Engineer: Which surface of Escherichia coli AggB does this antibody Fv cover? Here are the sequences.

Target: AEITLISHKTLGSQLRDGMKLATGRIACREPHDGFHIWINASQNGKVGHYIVQNNRETKHELKVKIGGGGWSSSLIEGQRGVYRQGEEKQAIFDIMSDGNQYSAPGEYIFSVSGECLISRG

Starting design: VH: QVQLVQSGAEVKKPGSSVKVSCKASGYTFTDFDISWVRQAPGQGLEYLGIIDPENGKANYNEKFKGRVTITADKSTSTAYMELSSLRSEDTAVYYCARLVDADDDEELYKDVWGQGTMVTVSS VL: DVVMTQSPLSLPVTLGQPASISCRSSQSLLSIFFGNLLYWFQQRPGQSPRRLIYEASNRDSGVPDRFSGSGSGTDFTLKISRVEAEDVGVYYCMQGLQRIRTFGQGTKLEIK

Predicted complex (target, then binder):
């Protein structure tokens, strides 16, 4: 799978829950019927919720969630990240503020991984 | 703006063939499948088949296998459905559709249906 | 093949009253990763079908909130909380489990 991200927000500001911080795209060119994505960061309670540290000062944290409309968590226990059904070659996702919070100045790097799924028999 | 525009109505005799076109615009044609669905007058929806325009691979409803051929032309962003050996019960409106499995408020990831093509088979 | 069975096939309803349409599949539509692969469409007279609900219970954007979907496995329901004149048409369920989808027979909703 190929993943690209575009940042939306200047950090160092007050964030509202659900505010889009980045928009990403996962591309699957081989046969598939779904998409699976996750952030490579510490989970913040729920599946698909993460804590990302400020690159310059690790004591500053940013709570984020990944997905948006059309993405959901799996029914299988222990699965990470979020899933979206689709046979199309690309899917769009967002990285959003998880709750109201202040983002300290600096850089937060979102490391996103994903895979293309085949679930149909 | 994502659109599917189909060719015009056709009147055909039994035993002949019809080829309906479906021109896509407003998106990357090879990124989404195209489905074909028909509806006889006063009847329900019936799936004919689906094609992946990137590799040209089509899958068909077994009811129509052997009579239906679905193709795609990447250079014109156009899908085609050809139904052969026409019978009077093939009289229907034929739709192409770009169906997606989820909605995310982006126009690109919404279902899009063509306007439908009436095919009348009569002697 | 997955067979989809709707009931009722004809649904006369009084304006402002609720309506409920049932859809049953011949096999479970619950997928490993994506939930229930059941979809609801509306076809107004003279128009192409329009999706209302995806994955059993998710309302498409732009669809009024009086429409809701529920159910799991093999039994699914579309509800309209208060029917309006614009809701006249035929409603179809569709399974998304197989690459070749199948529709229910349709339920014709009319104002009585």
């Amino acid at each position: 799978a190929e993943i690209t991200l575009i940042s939306h927000k200047t950090l160092g500001s007050q964030l509202r829950d659900g505010m889009k911080l980045a928009t990403g795209r996962i591309a699957c060119r081989e046969p598939h019927d779904g998409f699976h994505i996750w952030i490579n960061a510490s989970q913040n309670g729920k599946v698909g919720h993460y804590i990302v540290q400020n690159n310059r000062e690790t004591k500053h944290e940013l709570k984020v969630k990944i997905g948006g409309g059309g993405w959901s968590s799996s029914l299988i226990e222990g699965q990470r990240g979020v899933y979206r059904q689709g046979e199309e070659k690309q899917a769009i996702f967002d990285i959003m503020s998880d709750g109201n919070q202040y983002s300290a100045p600096g850089e937060y790097i979102f490391s996103v991984s994903g895979e293309c799924l085949i679930s149909r028999g | 703006q994502v659109q599917l525009v189909q060719s015009g109505a056709e009147v055909k005799k039994p035993g002949s063939s019809v080829k309906v076109s479906c021109k896509a615009s407003g998106y990357t044609f090879t990124d989404f499948d195209i489905s074909w669905v028909r509806q006889a007058p006063g009847q329900g929806l019936e799936y004919l088949g689906i094609i992946d325009p990137e590799n040209g691979k089509a899958n068909y409803n077994e009811k129509f296998k052997g009579r239906v051929t679905i193709t795609a032309d990447k250079s014109t962003s156009t899908a085609y459905m050809e139904l052969s050996s026409l019978r009077s019960e093939d009289t229907a409106v034929y739709y192409c559709a770009r169906l997606v499995d989820a909605d995310d408020d982006e126009e690109l990831y919404k279902d899009v249906w063509g306007q439908g093509t009436m095919v009348t088979v009569s002697s | 093949d997955v067979v989809m069975t709707q009931s009722p096939l004809s649904l006369p309803v009084t304006l402002g009253q609720p309506a409920s349409i049932s859809c049953r599949s011949s096999q479970s539509l619950l997928s490993i990763f994506f939930g229930n692969l059941l979809y609801w469409f509306q076809q107004r007279p003279g128009q192409s079908p329009r999706r209302l609900i995806y994955e059993a219970s998710n309302r498409d954007s732009g669809v009024p909130d009086r429409f809701s979907g529920s159910g799991s496995g093999t039994d699914f329901t579309l509800k309209i909380s208060r029917v309006e004149a614009e809701d006249v048409g035929v409603y179809y369920c569709m399974q998304g489990l197989q690459r070749i989808r199948t529709f229910g027979q349709g339920t014709k909703l009319e104002i009585k």

Analyst: It covers a patch of strands and loops, mainly Gly69 to Ile76 and Tyr83 to Ile92, with Arg29, Leu117 and Ser119 alongside. Binder residues carry H: or L: for the heavy or light chain, target residues have no prefix, and numbering is sequential along each chain. Every structure and every effect on binding here comes from computation rather than experiment. Each candidate is compared with the incumbent, the best design so far.

Engineer: What does H:Tyr109Thr do?

Analyst: It is predicted to bind far worse. The tyrosine, in CDR-H3, lies against Gln90, Ala91 and Ile92 and hydrogen-bonds to the Gln90 backbone. The candidate has no reliable pose, but threonine is probably too short to cover that stretch.

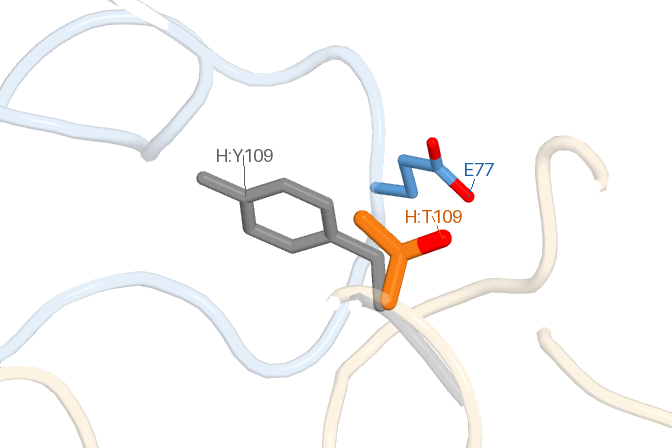
H:Tyr109Thr near Glu77, with the old binder laid onto the new pose, the old side chain gray, the new one orange and the target blue. Throughout, dashed lines are the polar contacts of just the one model drawn; some don't hold up in repeat predictions, and the text doesn't count them.

Engineer: And L:Phe34Asn, in CDR-L1?

Analyst: Predicted affinity is far lower. The phenylalanine nestles among Asp33, Gly34, Tyr83, Arg84, Gln85 and Leu117. A small polar amide presumably cannot fill that space, though its placement is uncertain.

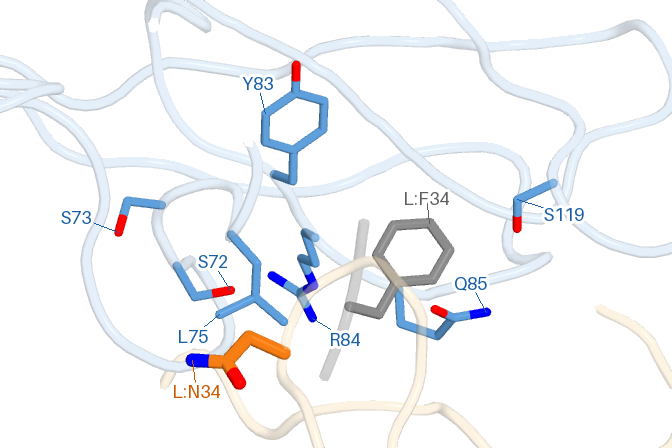
L:Phe34Asn with target residues including Tyr83, Arg84 and Gln85.

Engineer: How does H:Asp101Glu fare?

Analyst: It is a poorer predicted binder. The aspartate touches Gln85 and sits near the similarly charged Glu88. A longer acid may aggravate that repulsion, but there is no dependable pose to confirm it.

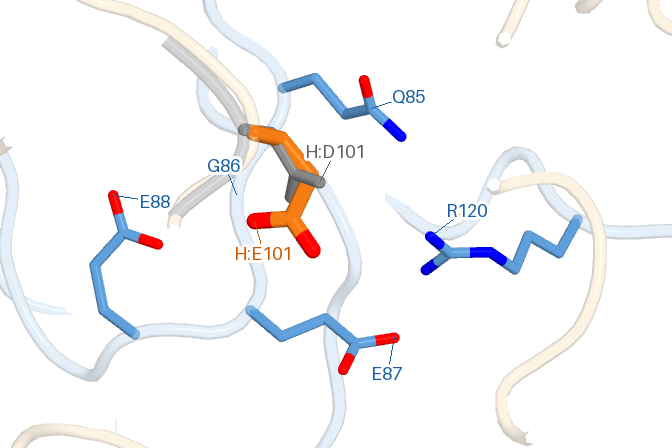
H:Asp101Glu with Gln85 through Glu88 and Arg120.

Engineer: What about L:Phe33His?

Analyst: Predicted binding is about the same. Phenylalanine contacts Ile76, Tyr83, Leu117 and Ser119. Histidine keeps Tyr83, reaches Gln79 and hydrogen-bonds to Ser74, so new polar contact may offset lost packing. The incumbent stays.

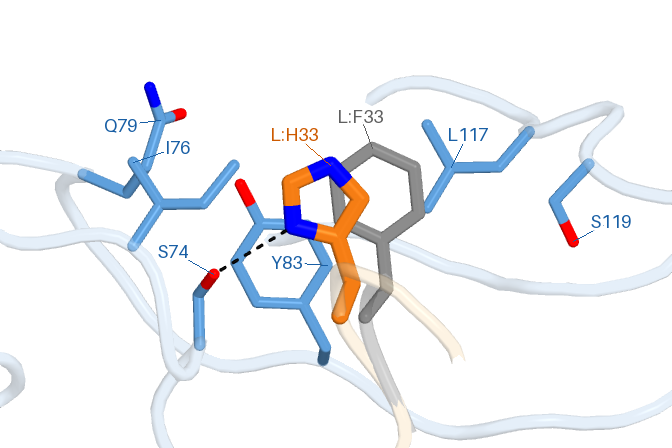
L:Phe33His with Ser74, Ile76, Gln79 and Tyr83.

Engineer: And L:Arg101Asn, in CDR-L3?

Analyst: This is expected to be a much weaker binder. The arginine sits near Arg120, another positive charge, so its contacts don't explain the loss. The candidate cannot be placed with confidence.

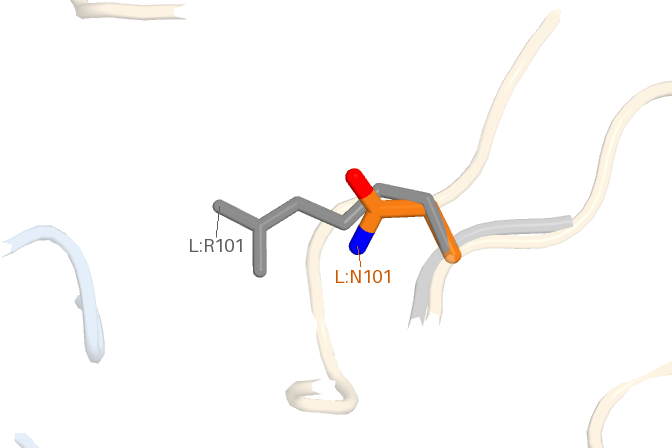
L:Arg101Asn, with the old binder laid onto the new pose and no target residue close enough to draw.

Engineer: What happens with H:Asp31Phe, in CDR-H1?

Analyst: Predicted affinity hardly moves, so the mutation is not kept. The salt bridge to Arg29 and hydrogen bond to Gln90 go, while the backbone bond to Lys89 survives. The ring rests against Lys89 and Gln90, and H:Glu106 gains a salt bridge to Lys20, perhaps compensating.

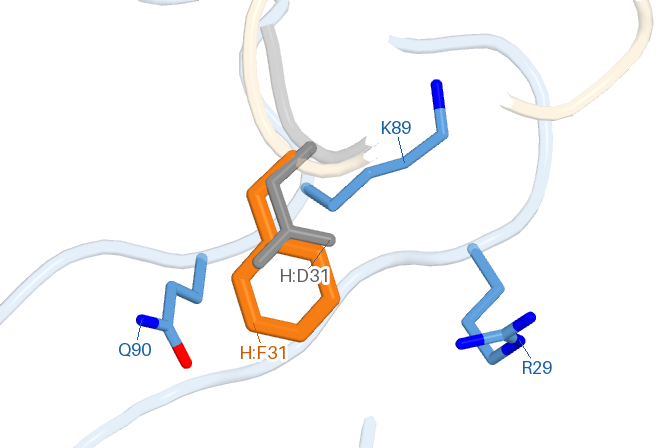
H:Asp31Phe with Arg29, Lys89 and Gln90.

Engineer: How about H:Asp101Val?

Analyst: The modelled interface is about as good as the incumbent's, which stays. Valine keeps the Gln85 contact, adds Gly86 and removes the charge near Glu88, while H:Asp104 loses touch with Gly69. An acid seems unnecessary here.

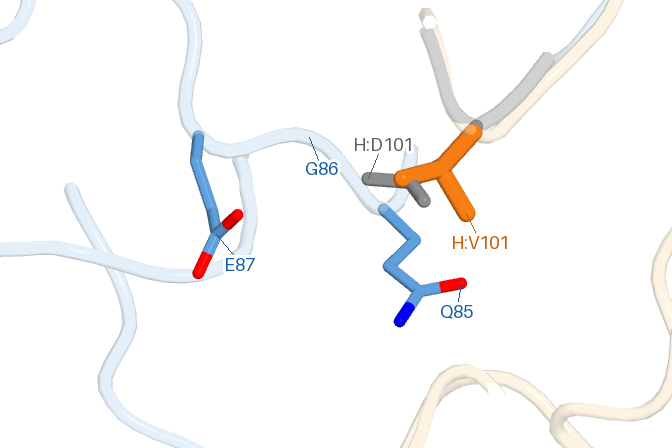
H:Asp101Val with Gln85, Gly86 and Glu87.

Engineer: And next door, H:Ala102Thr?

Analyst: Predicted binding is essentially unchanged. Both residues lie against Gly70 and Arg84, and threonine adds a hydrogen bond to Arg84. That bond may only repay the cost of taking the hydroxyl out of water. Alanine stays.

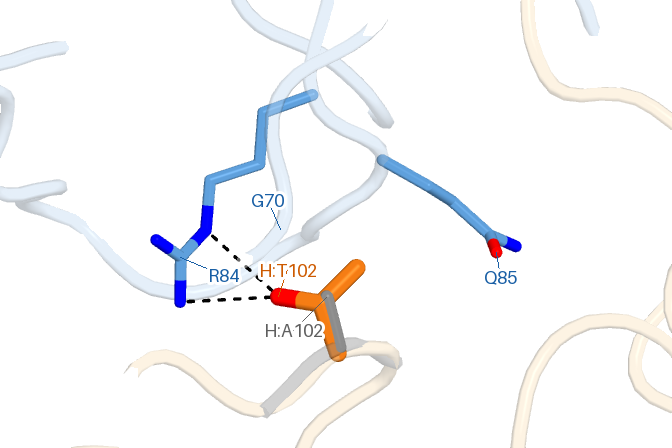
H:Ala102Thr with Gly70, Arg84 and Gln85.

Engineer: What does H:Asp52Trp do in CDR-H2?

Analyst: The modelled interface deteriorates sharply. The aspartate forms a salt bridge with Lys89, whereas the candidate has no trustworthy pose. Lost charge, added bulk or both could be responsible.

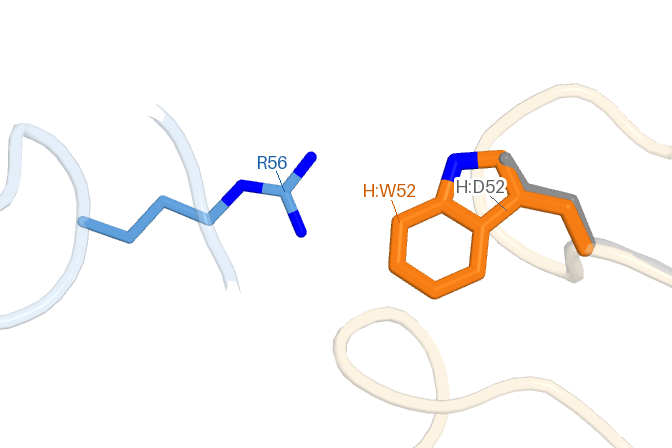
H:Asp52Trp near Arg56, with the old binder laid onto the new pose.

Engineer: What about L:Phe34Trp?

Analyst: It is predicted to bind far worse, and its pose is uncertain. Since asparagine also fares badly, the site around Tyr83, Gln85 and Leu117 seems to need phenylalanine's size and shape, with aromatic character alone insufficient.

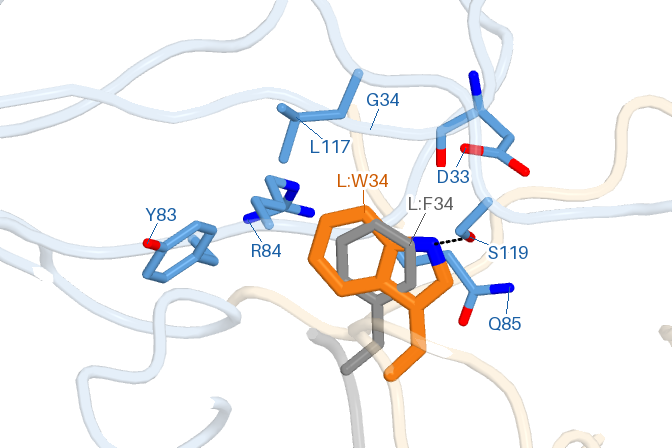
L:Phe34Trp with Asp33, Gly34, Tyr83, Gln85 and Leu117.

Engineer: And L:Ile32Pro?

Analyst: Predicted affinity is slightly higher, making this the new incumbent. Proline keeps isoleucine's contact with Ile76, and its backbone now hydrogen-bonds to Ser74 and the Leu75 backbone, although L:Phe33 loses Leu117. Proline's restricted geometry may hold CDR-L1 in a shape that suits this target loop.

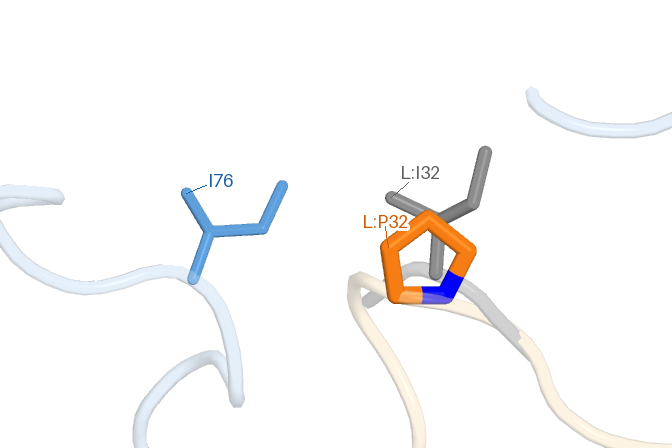
L:Ile32Pro beside Ile76.

Engineer: How does L:Ser31Asn fare on that background?

Analyst: The modelled interface improves, and the mutation is carried forward. Serine only grazes Leu75 and Ser119, whereas asparagine hydrogen-bonds to Ser119, plausibly thanks to its longer reach. H:Tyr109 also gains contact with Glu88, while the bond from L:Pro32 to Ser74 goes.

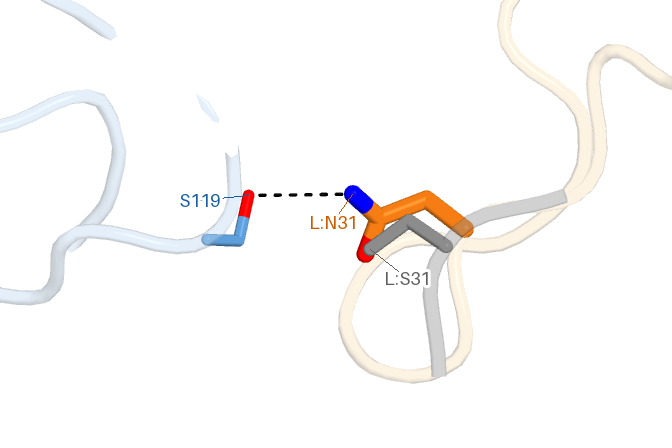
L:Ser31Asn beside Ser119.

Engineer: What about L:Phe33Tyr?

Analyst: It is expected to bind about equally well and is not adopted. Either ring contacts Ile76, Tyr83, Leu117 and Ser119, so the hydroxyl appears tolerated without adding much. Elsewhere, the heavy chain's salt bridges to Arg29 are lost.

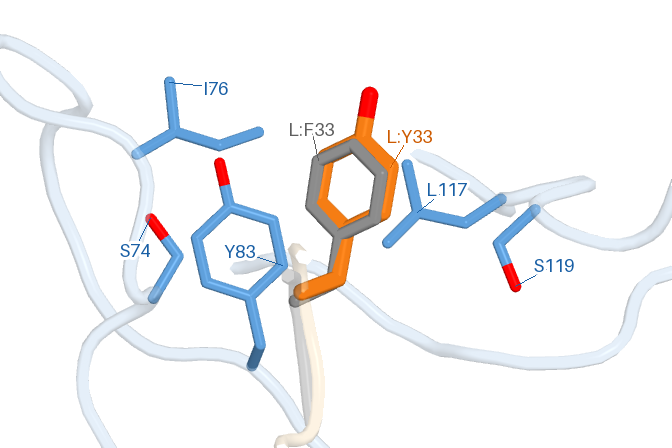
L:Phe33Tyr with Ile76, Tyr83, Leu117 and Ser119.

Engineer: And H:Phe32Leu?

Analyst: That is a far poorer predicted binder. The phenylalanine rests against Glu88, and no clear pose emerges with leucine. A branched side chain may be unable to replace the flat ring, despite being hydrophobic too.

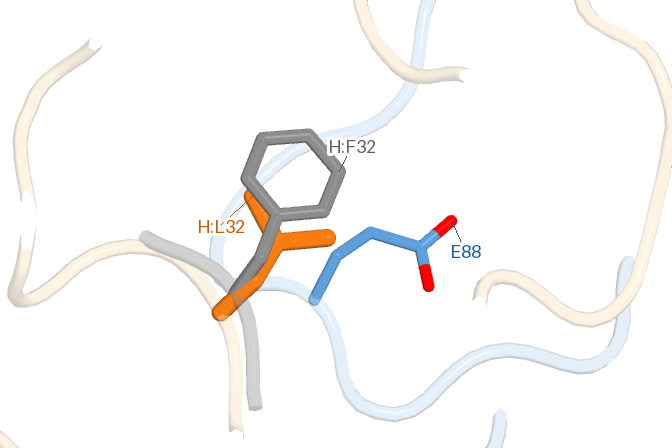
H:Phe32Leu beside Glu88.

Engineer: What happens with L:Gly96Tyr?

Analyst: Predicted affinity stays level, and the incumbent stands. Glycine scarcely reaches Gln85 and Arg120. Tyrosine lies against Gln85, bonds to it through the backbone and hydrogen-bonds to Glu87. CDR-H3 meanwhile loses contacts with Gly69 and Gly86, which may cancel the gain.

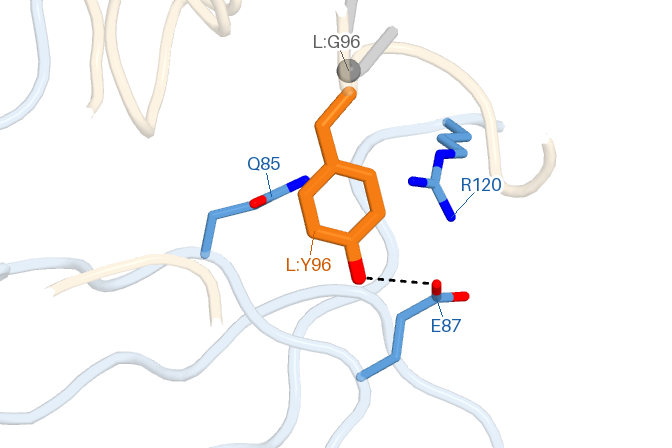
L:Gly96Tyr with Gln85, Glu87 and Arg120.

Engineer: How about H:Asp103His?

Analyst: It is predicted to bind worse. Both residues merely brush Gly69 and Gly70, and histidine also brushes Arg84, so local contacts explain little. The cost may lie in a shift of CDR-H3, since H:Asp104 loses Gly69 and H:Tyr109 loses Glu88 and its bond to the Gln90 backbone.

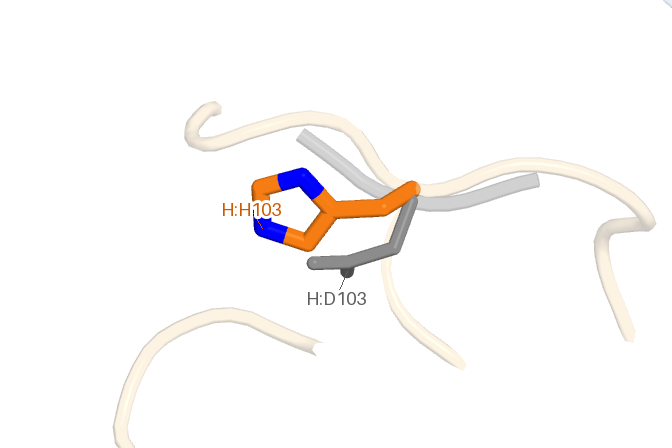
H:Asp103His, with no target residue close enough to draw.

Engineer: What does H:Asp33Asn do?

Analyst: This candidate is expected to be a stronger binder and becomes the incumbent. Aspartate puts a negative charge near Glu87, while the similarly sized, neutral asparagine hydrogen-bonds to it. Turning repulsion into attraction is the likely benefit. L:Arg99 also gains packing against Glu87, though H:Asp31 loses its bond to Gln90.

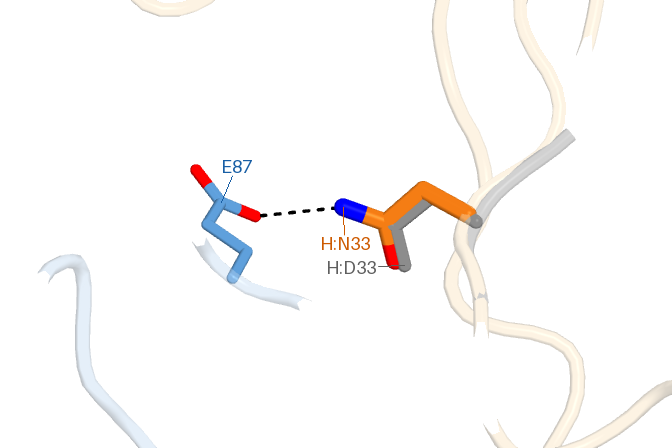
H:Asp33Asn beside Glu87.

Engineer: And H:Asp101Glu on this incumbent?

Analyst: Predicted affinity is slightly lower. Either acid touches Gln85 and sits near Glu88, but H:Asp103 and L:Tyr54 lose hydrogen bonds to the Gly70 backbone. The extra length may disturb the loop, which would also fit the earlier glutamate result.

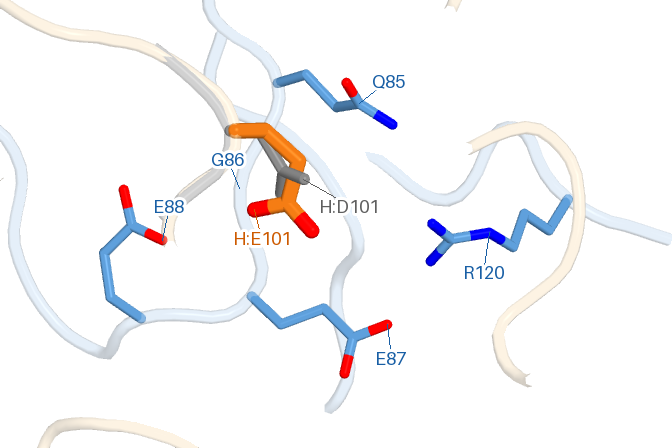
H:Asp101Glu with Gln85 through Glu88 and Arg120.

Engineer: What about H:Phe32Tyr?

Analyst: The modelled interface deteriorates. The ring still meets Glu88, but H:Tyr109 trades its contacts with Glu88 and Gln90 for Arg84 and a bond to the Ile92 backbone. Together with the leucine result, this suggests a close fit around phenylalanine.

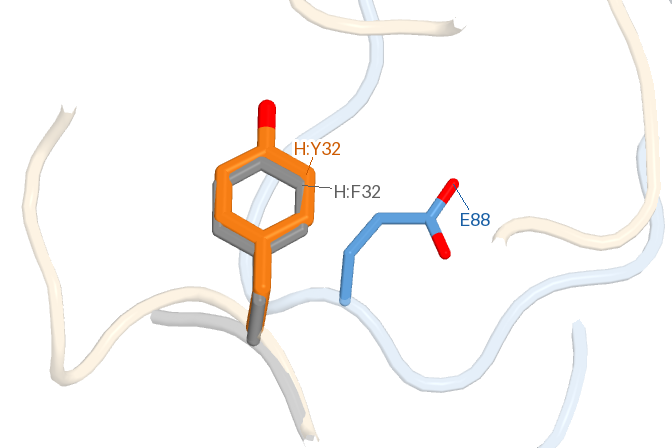
H:Phe32Tyr beside Glu88.

Engineer: Which design is best overall?

Analyst: The one carrying L:Ile32Pro, L:Ser31Asn and H:Asp33Asn. It is predicted to bind far better than the start, with moderate confidence in the modelled interface.

Its sequence is: VH: QVQLVQSGAEVKKPGSSVKVSCKASGYTFTDFNISWVRQAPGQGLEYLGIIDPENGKANYNEKFKGRVTITADKSTSTAYMELSSLRSEDTAVYYCARLVDADDDEELYKDVWGQGTMVTVSS VL: DVVMTQSPLSLPVTLGQPASISCRSSQSLLNPFFGNLLYWFQQRPGQSPRRLIYEASNRDSGVPDRFSGSGSGTDFTLKISRVEAEDVGVYYCMQGLQRIRTFGQGTKLEIK

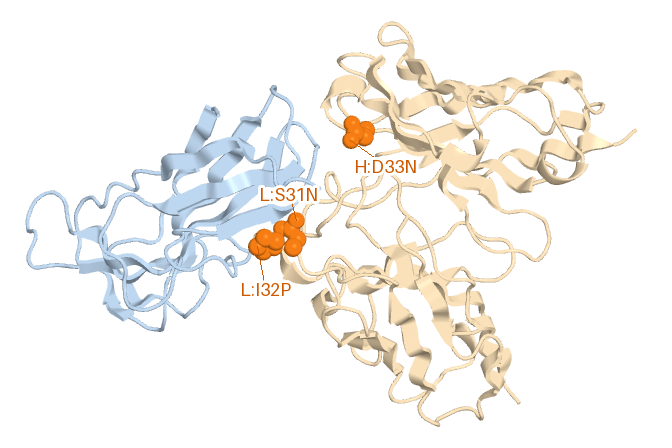
The final complex, with the target pale blue, the binder pale orange and side chains that differ from the start as orange spheres.

Engineer: So what does this target want from a binder?

Analyst: The predictions favor aromatic anchors: L:Phe34 against Tyr83 to Gln85 and Leu117, H:Phe32 against Glu88, and H:Tyr109 along Gln90 to Ile92. Around them, they favor an acid at H:52 for Lys89, a neutral amide at H:33 for Glu87, another at L:31 for Ser119 and, mildly, proline at L:32. They also favor keeping L:Arg101 and H:Asp103, for less clear reasons.

Positions L:33, L:96, H:31 and H:102 accept the replacements tried, but new contacts there bring no clear predicted gain. The predictions argue against altering the anchors, even conservatively, and against tryptophan at H:52, glutamate at H:101 or a negative charge at H:33 facing Glu87.